Fitting a nanobody to an acidic helical surface

The transposon-transfer assisting protein from Bacillota poses a problem of mixed chemistry. Its helices present nonpolar side chains close to glutamates and aspartates, so a binder must cover greasy surface without stranding charged groups away from water.

Target sequence: MRNVNLEENELTITAIFQQHTKEETIQTLKEALEVLEQEESDSENDEIIEIINSTVGKLQQIEDKYYYSLDLNYYLNNLEDDAYEA

Starting nanobody: DVQLVESGGGLVQPGGSLRLSCAASGRTLITYTMGWFRQAPGKEREFIGAIIMANGNTKYAVSEKGRFTISRDNSKNTLYLQMNSLRPEDTAVYYCAALFLLSRRLFRDDADYWGQGTLVTVSS

Modelled complex:
């Protein structure tokens, strides 16, 4: 059993790209990475690419039981609530 | 750098509909939260709503219940605002804006990139 700790930014990225299954989520992240890697390099693009690569690596090692126990919607709802406050 | 250009503004009668577009260039929007704002003369800029470009999730300001719909097309790197049942008080310059999706900052304060705006006039 390998218990891999996702960082807050990695949990946020996972939540944003999540699909019905862990494997579909990983595939969606890999597709996003392909698009980003084709673009001109800059500090923000390089940062997000690094975070996505780390996230994919961790998701590939994490047990399904542990993955599906994550409250990913927490990371979406709290961030979006802050973005919408007047 | 991201460049945002709004289009689709114009004159419309009360009760009418209008669809605004925001085209982005410079980089993909998939790593951004995109938003619509408006500013009427003599008033503060008002948040309308936002969309996470990667997943299409939307949130709207409470005041815009049901009349406005935000959508996107990642293949065209474009954001849309569908406005229905327009009223004279909807007259404003409409802006799109982009905020990096991992930013913890709030759209209400500022964004990373802003368009120049498109004027919508609703006149009886």
């Amino acid at each position: 059993m390998r218990n891999v700790n996702l960082e807050e930014n990695e949990l946020t990225i996972t939540a944003i790209f999540q699909q019905h299954t862990k494997e579909e989520t990983i595939q969606t992240l890999k597709e996003a990475l392909e698009v980003l890697e084709q673009e001109e390099s800059d500090s923000e693009n390089d940062e997000i690419i690094e975070i996505i690569n780390s996230t994919v690596g961790k998701l590939q090692q994490i047990e399904d039981k542990y993955y599906y126990s994550l409250d990913l919607n927490y990371y979406l709802n709290n961030l979006e609530d802050d973005a919408y406050e007047a | 750098d991201v460049q945002l250009v709004e289009s689709g503004g114009g004159l419309v009668q009360p009760g009418g509909s209008l669809r605004l577009s925001c085209a982005a260039s410079g980089r993909t929007l998939i790593t951004y939260t995109m938003g619509w704002f408006r500013q009427a003369p003599g008033k503060e800029r008002e948040f309308i709503g936002a969309i996470i470009m990667a997943n299409g999730n939307t949130k709207y300001a409470v005041s815009e219940k049901g009349r406005f719909t935000i959508s996107r097309d990642n293949s065209k790197n474009t954001l849309y605002l569908q406005m229905n049942s327009l009223r004279p008080e909807d007259t404003a310059v409409y802006y799109c804006a982009a905020l990096f999706l991992l930013s913890r900052r709030l759209f209400r304060d500022d964004a990373d990139y802003w368009g120049q705006g498109t004027l919508v006039t609703v006149s009886s």

All structures and binding outcomes here are computed predictions, with no affinity measurements behind them. Each candidate is built on the best design so far, called the baseline, and compared with it. Residues belong to the nanobody unless identified as the target's.

1. Phe100→Arg replaces a ring in CDR3, the third binding loop, that rests on target Ile48. Predicted affinity is essentially unchanged, and the baseline stays. In a shifted pose, Arg100 forms a salt bridge with target Glu44 while Tyr32 loses its hydrogen bond to that residue, suggesting an even trade.

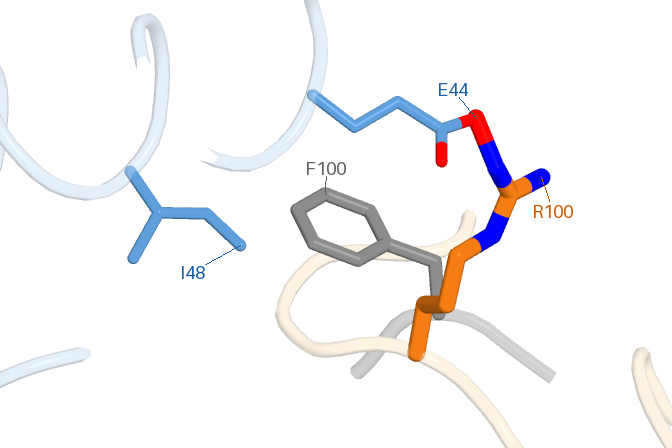
Phe100→Arg near target Glu44 and Ile48, with the old side chain gray, the new one orange and target residues blue. Here and below, any dashes link polar atoms that lie close in one sampled model; some don't hold up in repeat predictions, and the text doesn't count them.

2. Ile30→Tyr + Tyr32→Asn + Lys59→Phe alters residues that meet, respectively, target Phe17, Glu44, and Glu80 with Tyr84. The predicted loss is large. No reliable pose emerges, so contacts cannot explain the result.

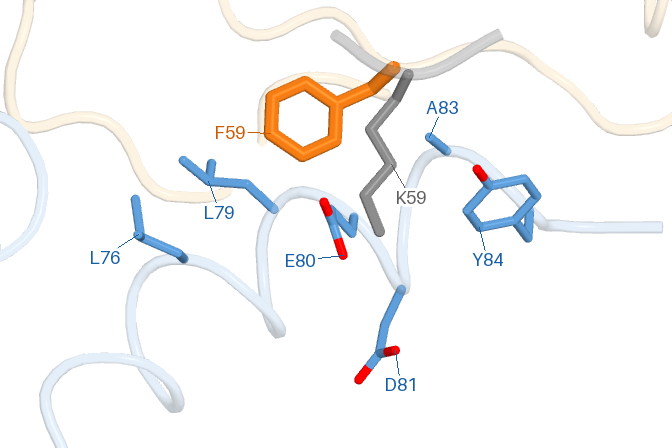
Lys59→Phe near target Glu80 and Tyr84.

3. Ile30→Thr changes a side chain lying against target Phe17. The modelled interaction gets weaker. Thr30 only grazes target Val35 and Glu39, and Thr28 loses its packing on the former and backbone hydrogen bond to the latter as the pose shifts. The smaller, more polar residue probably seats CDR1 less well.

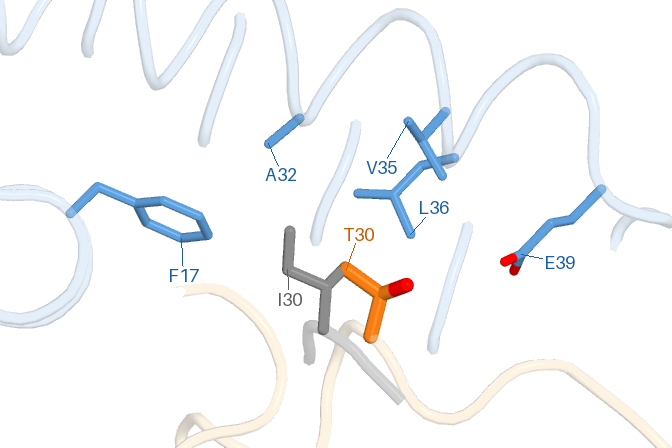
Ile30→Thr near target Phe17, Val35 and Glu39.

4. Leu101→Ile reshapes a residue touching target Ile16. Predicted affinity rises, and this candidate becomes the baseline. Ile101 keeps that contact and also reaches target Ile13. Because the two side chains are isomers, the gain likely reflects shape, with branching nearer the backbone suiting this nonpolar patch.

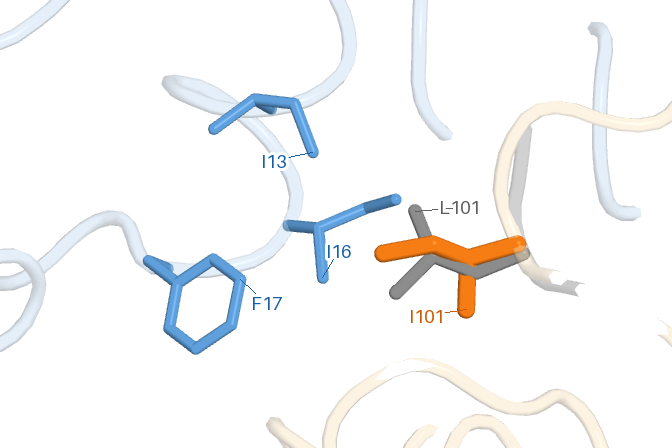
Leu101→Ile near target Ile13, Ile16 and Phe17.

5. Asn57→Arg + Phe100→Arg replaces a residue brushing target Leu76 and the ring on target Ile48. Predicted affinity holds level, and neither mutation is kept. The arginines form salt bridges with target Glu80 and Glu44, respectively, but Arg27 and Tyr32 lose their bonds to target Glu44, perhaps cancelling the benefit.

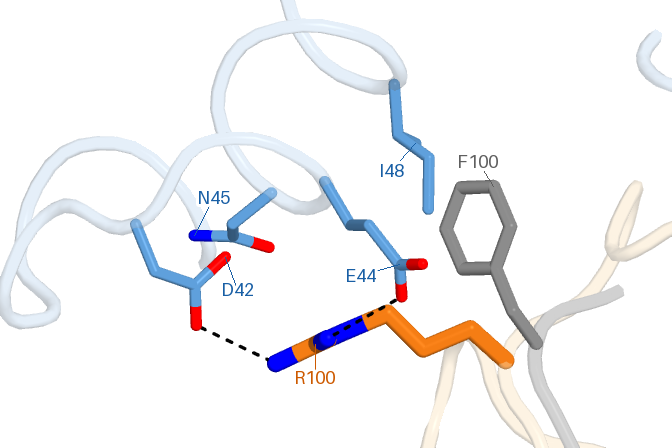
Phe100→Arg near target Asp42, Glu44 and Ile48.

6. Thr28→Tyr + Ile30→Trp + Ala54→Met enlarges two CDR1 residues that together cover target Ala32, Val35 and Glu39, and a CDR2 residue on target Phe17. The combination is computed to be strongly unfavorable. Crowding is plausible, but the pose is too uncertain to show it.

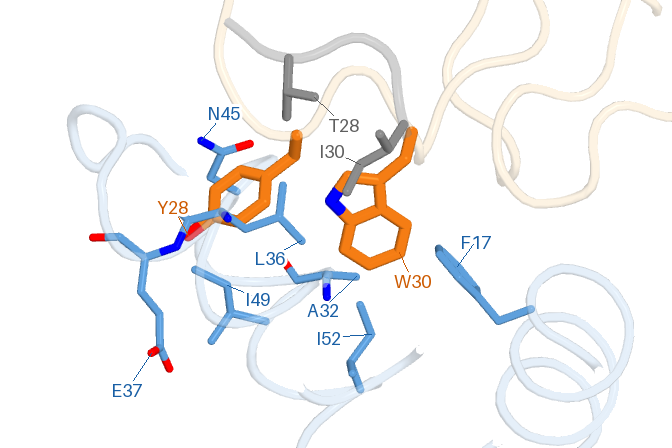
Thr28→Tyr + Ile30→Trp overlaid on the baseline pose, near target Phe17, Ala32 and Leu36.

7. Lys59→Arg + Phe100→Met + Arg108→Leu changes a lysine against target Glu80, Ala83 and Tyr84, the ring on target Ile48, and an arginine skimming target Ala86. Predicted affinity falls. Met100 adds contact with target Glu44, but Arg59 loses target Ala83 and Ile30 loses target Ala32. Lost packing may matter, though no mutation is isolated.

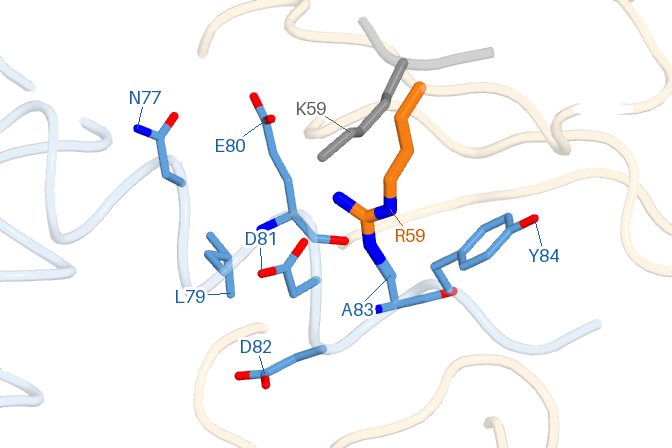
Lys59→Arg near target Glu80, Ala83 and Tyr84.

8. Thr28→Trp + Ile101→Val alters one residue on target Val35 and Glu39 and another on target Ile13 and Ile16. The result is a predicted gain, and both mutations enter the baseline. Trp28 preserves the threonine's contacts. Val101 touches only target Ile16, which Ala54 and Asn55 now also reach, and Asn55 gains a hydrogen bond to the backbone of target Ala15. Closer seating of CDR2 may explain the gain.

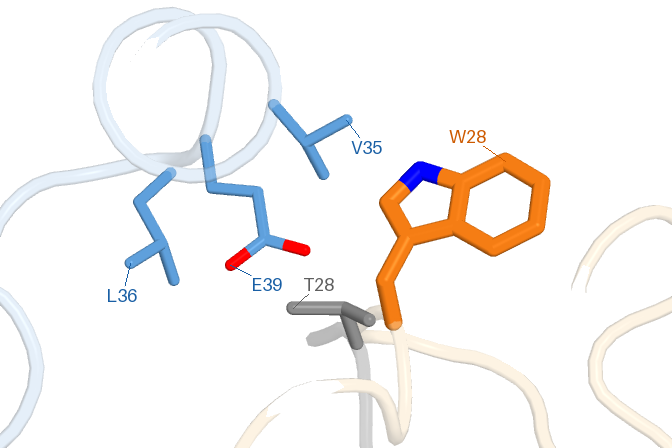
Thr28→Trp near target Val35, Leu36 and Glu39.

9. Asn57→Arg + Val101→Ile changes residues that graze target Leu76 and rest on target Ile16, respectively. The modelled interaction gets much weaker. Arg57 hydrogen-bonds to target Asn77 and Ile101 retains the valine's contact, but the CDR2 contacts just gained disappear. Both mutations were tolerated earlier, so their effects seem to depend on context.

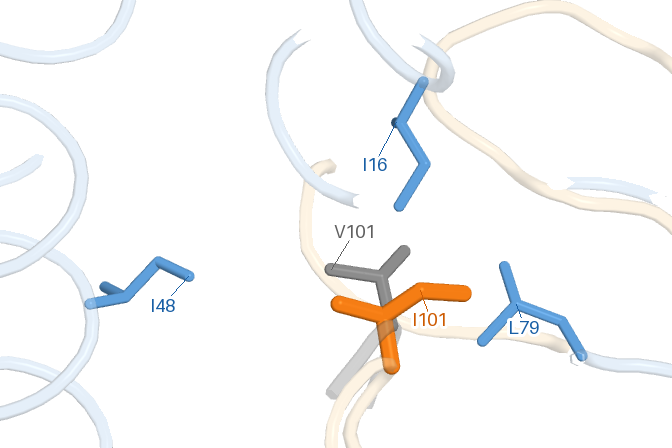
Val101→Ile near target Ile16, Ile48 and Leu79.

10. Tyr32→Asn + Lys59→Arg + Phe100→His replaces a hydrogen-bond donor to target Glu44, a lysine now without a steady partner, and the ring on target Glu44 and Ile48. Predicted affinity falls sharply. The pose shifts, and although Arg59 pairs with target Glu80, Asn32 makes no lasting contact. Asparagine may be too short to replace tyrosine, but its share of the loss is unresolved.

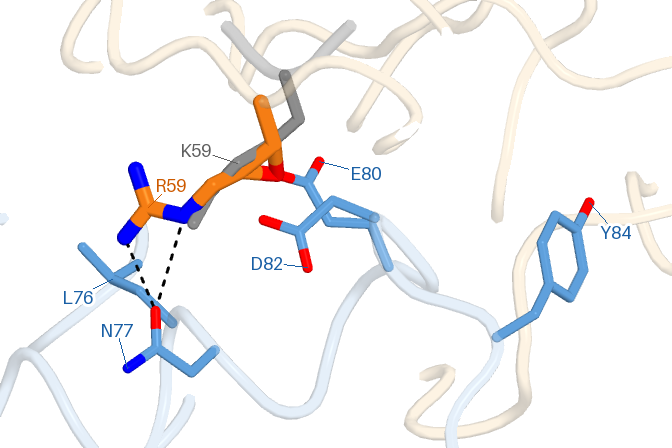
Lys59→Arg near target Asn77 and Glu80.

11. Leu102→Val shortens a side chain spanning target Ile13, Glu47 and Ile48. This is computed to be unfavorable. Val102 retains only target Ile48, and CDR1 contacts rearrange as the pose moves. Leucine's extra reach probably lets it bridge the two helices.

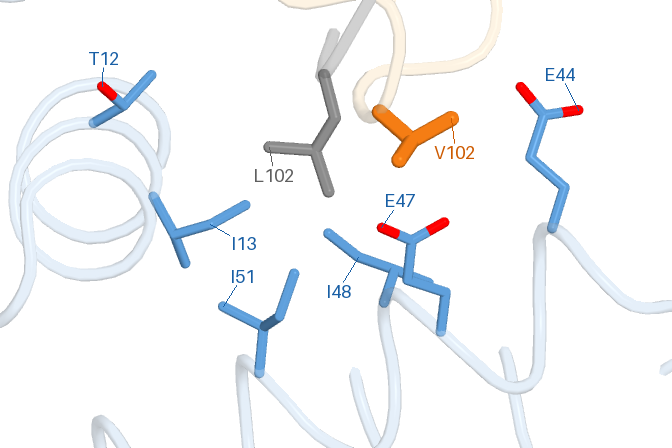
Leu102→Val near target Ile13, Glu47 and Ile48.

12. Trp28→Lys + Lys59→Tyr + Phe100→Arg replaces the indole on target Val35 and Glu39, the unpartnered lysine, and the ring on target Glu44 and Ile48. The modelled interaction gets stronger, and all three are carried forward. In a shifted pose, Lys28 touches target Val35, Tyr59 lies against target Glu80, and Arg100 and Arg27 form salt bridges with target Asp42 and Glu39, respectively. Better charge matching may contribute, although Arg100 alone brought no gain earlier.

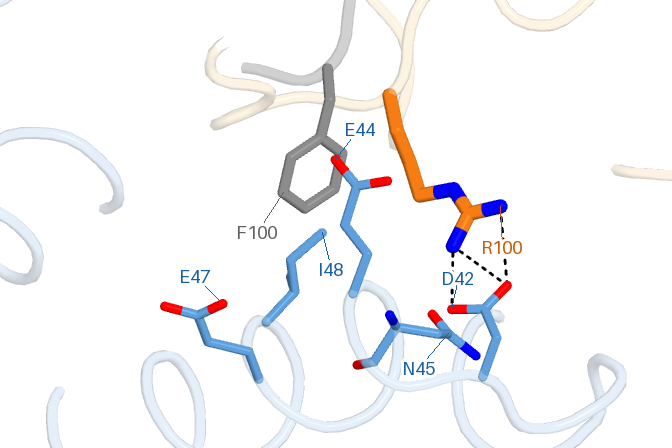
Phe100→Arg near target Asp42, Glu44 and Ile48.

13. Arg27→Lys + Val101→Tyr changes the salt-bridge partner of target Glu39 and the valine on target Ile16 and Phe17. A predicted loss follows. Lys27 lacks the salt bridge, while Tyr101 moves to target Asp42, Glu44, Asn45 and Ile48 in an altered pose. The ring may be too large for the valine's niche.

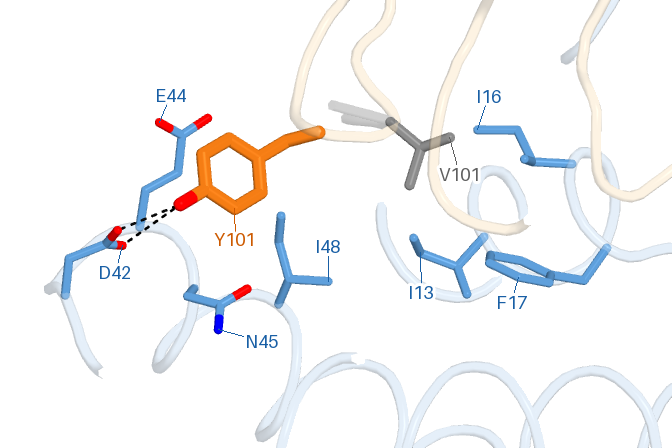
Val101→Tyr near target Ile16, Phe17, Asp42 and Ile48.

14. Tyr59→Met + Arg100→His + Arg105→His alters the ring on target Glu80, the arginine on target Asp42 and Ile48, and an arginine without stable contacts. Predicted affinity drops steeply. Met59 moves to target Leu79 and His100 hydrogen-bonds to target Glu44, while the salt bridges from positions 27 and 100 vanish. Histidine is mostly neutral, so reduced attraction to this acidic target is a plausible cause.

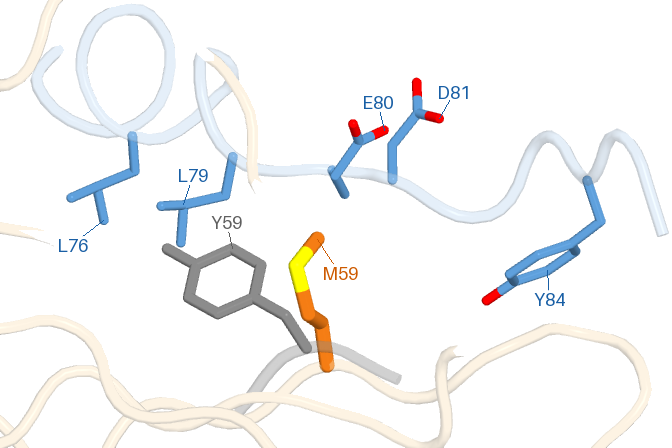
Tyr59→Met near target Leu79 and Glu80.

15. Thr31→Ala + Ala54→Tyr + Tyr59→Leu changes a threonine among target Phe17, Ala32 and Leu36, an alanine meeting target Phe17 and Gln19, and the ring on target Glu80. The predicted loss is large, with no dependable pose. Lost packing at 31 or crowding at 54 could contribute, but both are conjecture.

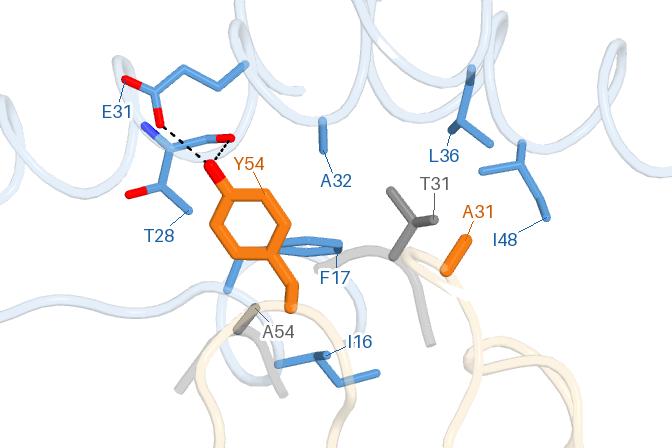
Thr31→Ala + Ala54→Tyr near target Phe17, Ala32 and Leu36.

16. Arg27→Ala + Tyr59→Phe + Arg105→Gln replaces the partners of target Glu39 and Glu80 and the unengaged arginine. The modelled interaction is about as strong as before, so the baseline stands. Phe59 keeps the tyrosine's contact, suggesting that the hydroxyl is dispensable. New packing by Val62 on target Tyr84 and Leu106 on target Leu79 may offset the missing salt bridge.

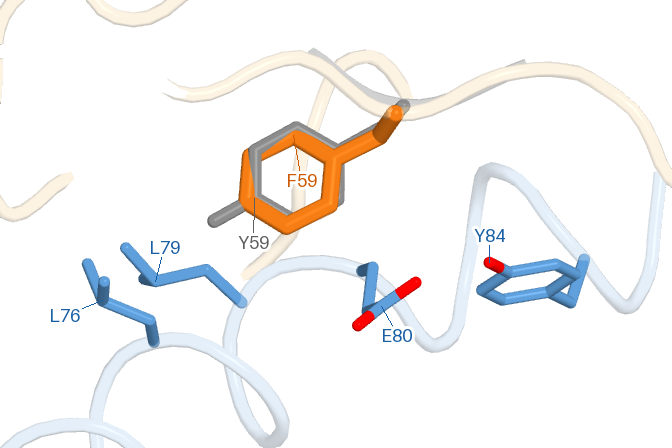
Tyr59→Phe near target Glu80 and Tyr84.

17. Asn55→Leu + Tyr59→Phe changes an amide hydrogen-bonded to the backbone of target Ala15 and Ile16, along with the ring on target Glu80. The pair is computed to be highly unfavorable, and its placement is uncertain. Since Phe59 was just tolerated, suspicion falls on Leu55, whose side chain cannot form hydrogen bonds.

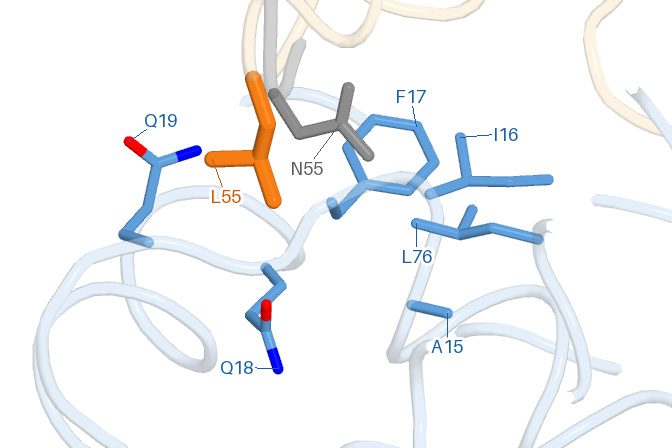
Asn55→Leu overlaid on the baseline pose, near target Ala15 and Ile16.

18. Ile52→Thr + Tyr59→His alters a residue bridging target Ile16 and Leu79 and the ring on target Glu80. Predicted affinity falls greatly. Thr52 keeps only target Ile16, and His59 moves to target Tyr84 and Glu85. New contacts around target Ala83 and Tyr84 apparently cannot replace the lost packing, and either mutation could be responsible.

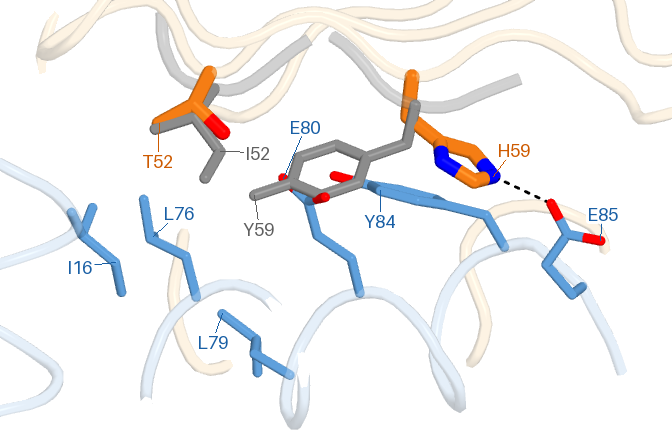
Ile52→Thr + Tyr59→His near target Ile16, Leu79, Tyr84 and Glu85.

The best design is candidate 12, which differs from the start by Thr28→Lys + Lys59→Tyr + Phe100→Arg + Leu101→Val. Its interface is confidently modelled, and its predicted gain over the start is large.

Final sequence: DVQLVESGGGLVQPGGSLRLSCAASGRKLITYTMGWFRQAPGKEREFIGAIIMANGNTYYAVSEKGRFTISRDNSKNTLYLQMNSLRPEDTAVYYCAALRVLSRRLFRDDADYWGQGTLVTVSS

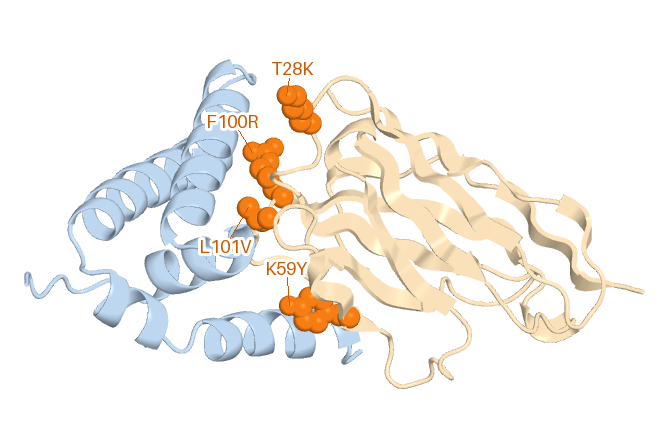
The whole final complex, with the target pale blue, the nanobody pale orange and side chains that differ from the start as orange spheres.

The predictions favor closely fitted aliphatic side chains over target Ile13, Ile16 and Phe17. Single mutations support a β-branched residue at 101 and leucine's reach at 102, as well as isoleucine over threonine at 30 in CDR1. Combined mutations suggest, less directly, keeping Thr31 and a small Ala54 against target Phe17, Ile52 across target Ile16 and Leu79, and the Asn55 amide on the target backbone.

Around this core, the favored combination places Lys28 and Arg100 near the target's acidic stretch from Glu39 to Glu44, and tyrosine or phenylalanine at 59 against target Glu80. The models argue against sets of mutations that put bulky residues at 30, 54 or 101, shorten Tyr32, or remove the hydrogen bonds at 55. An extra salt bridge does not by itself ensure a predicted gain, particularly when existing contacts are lost alongside it.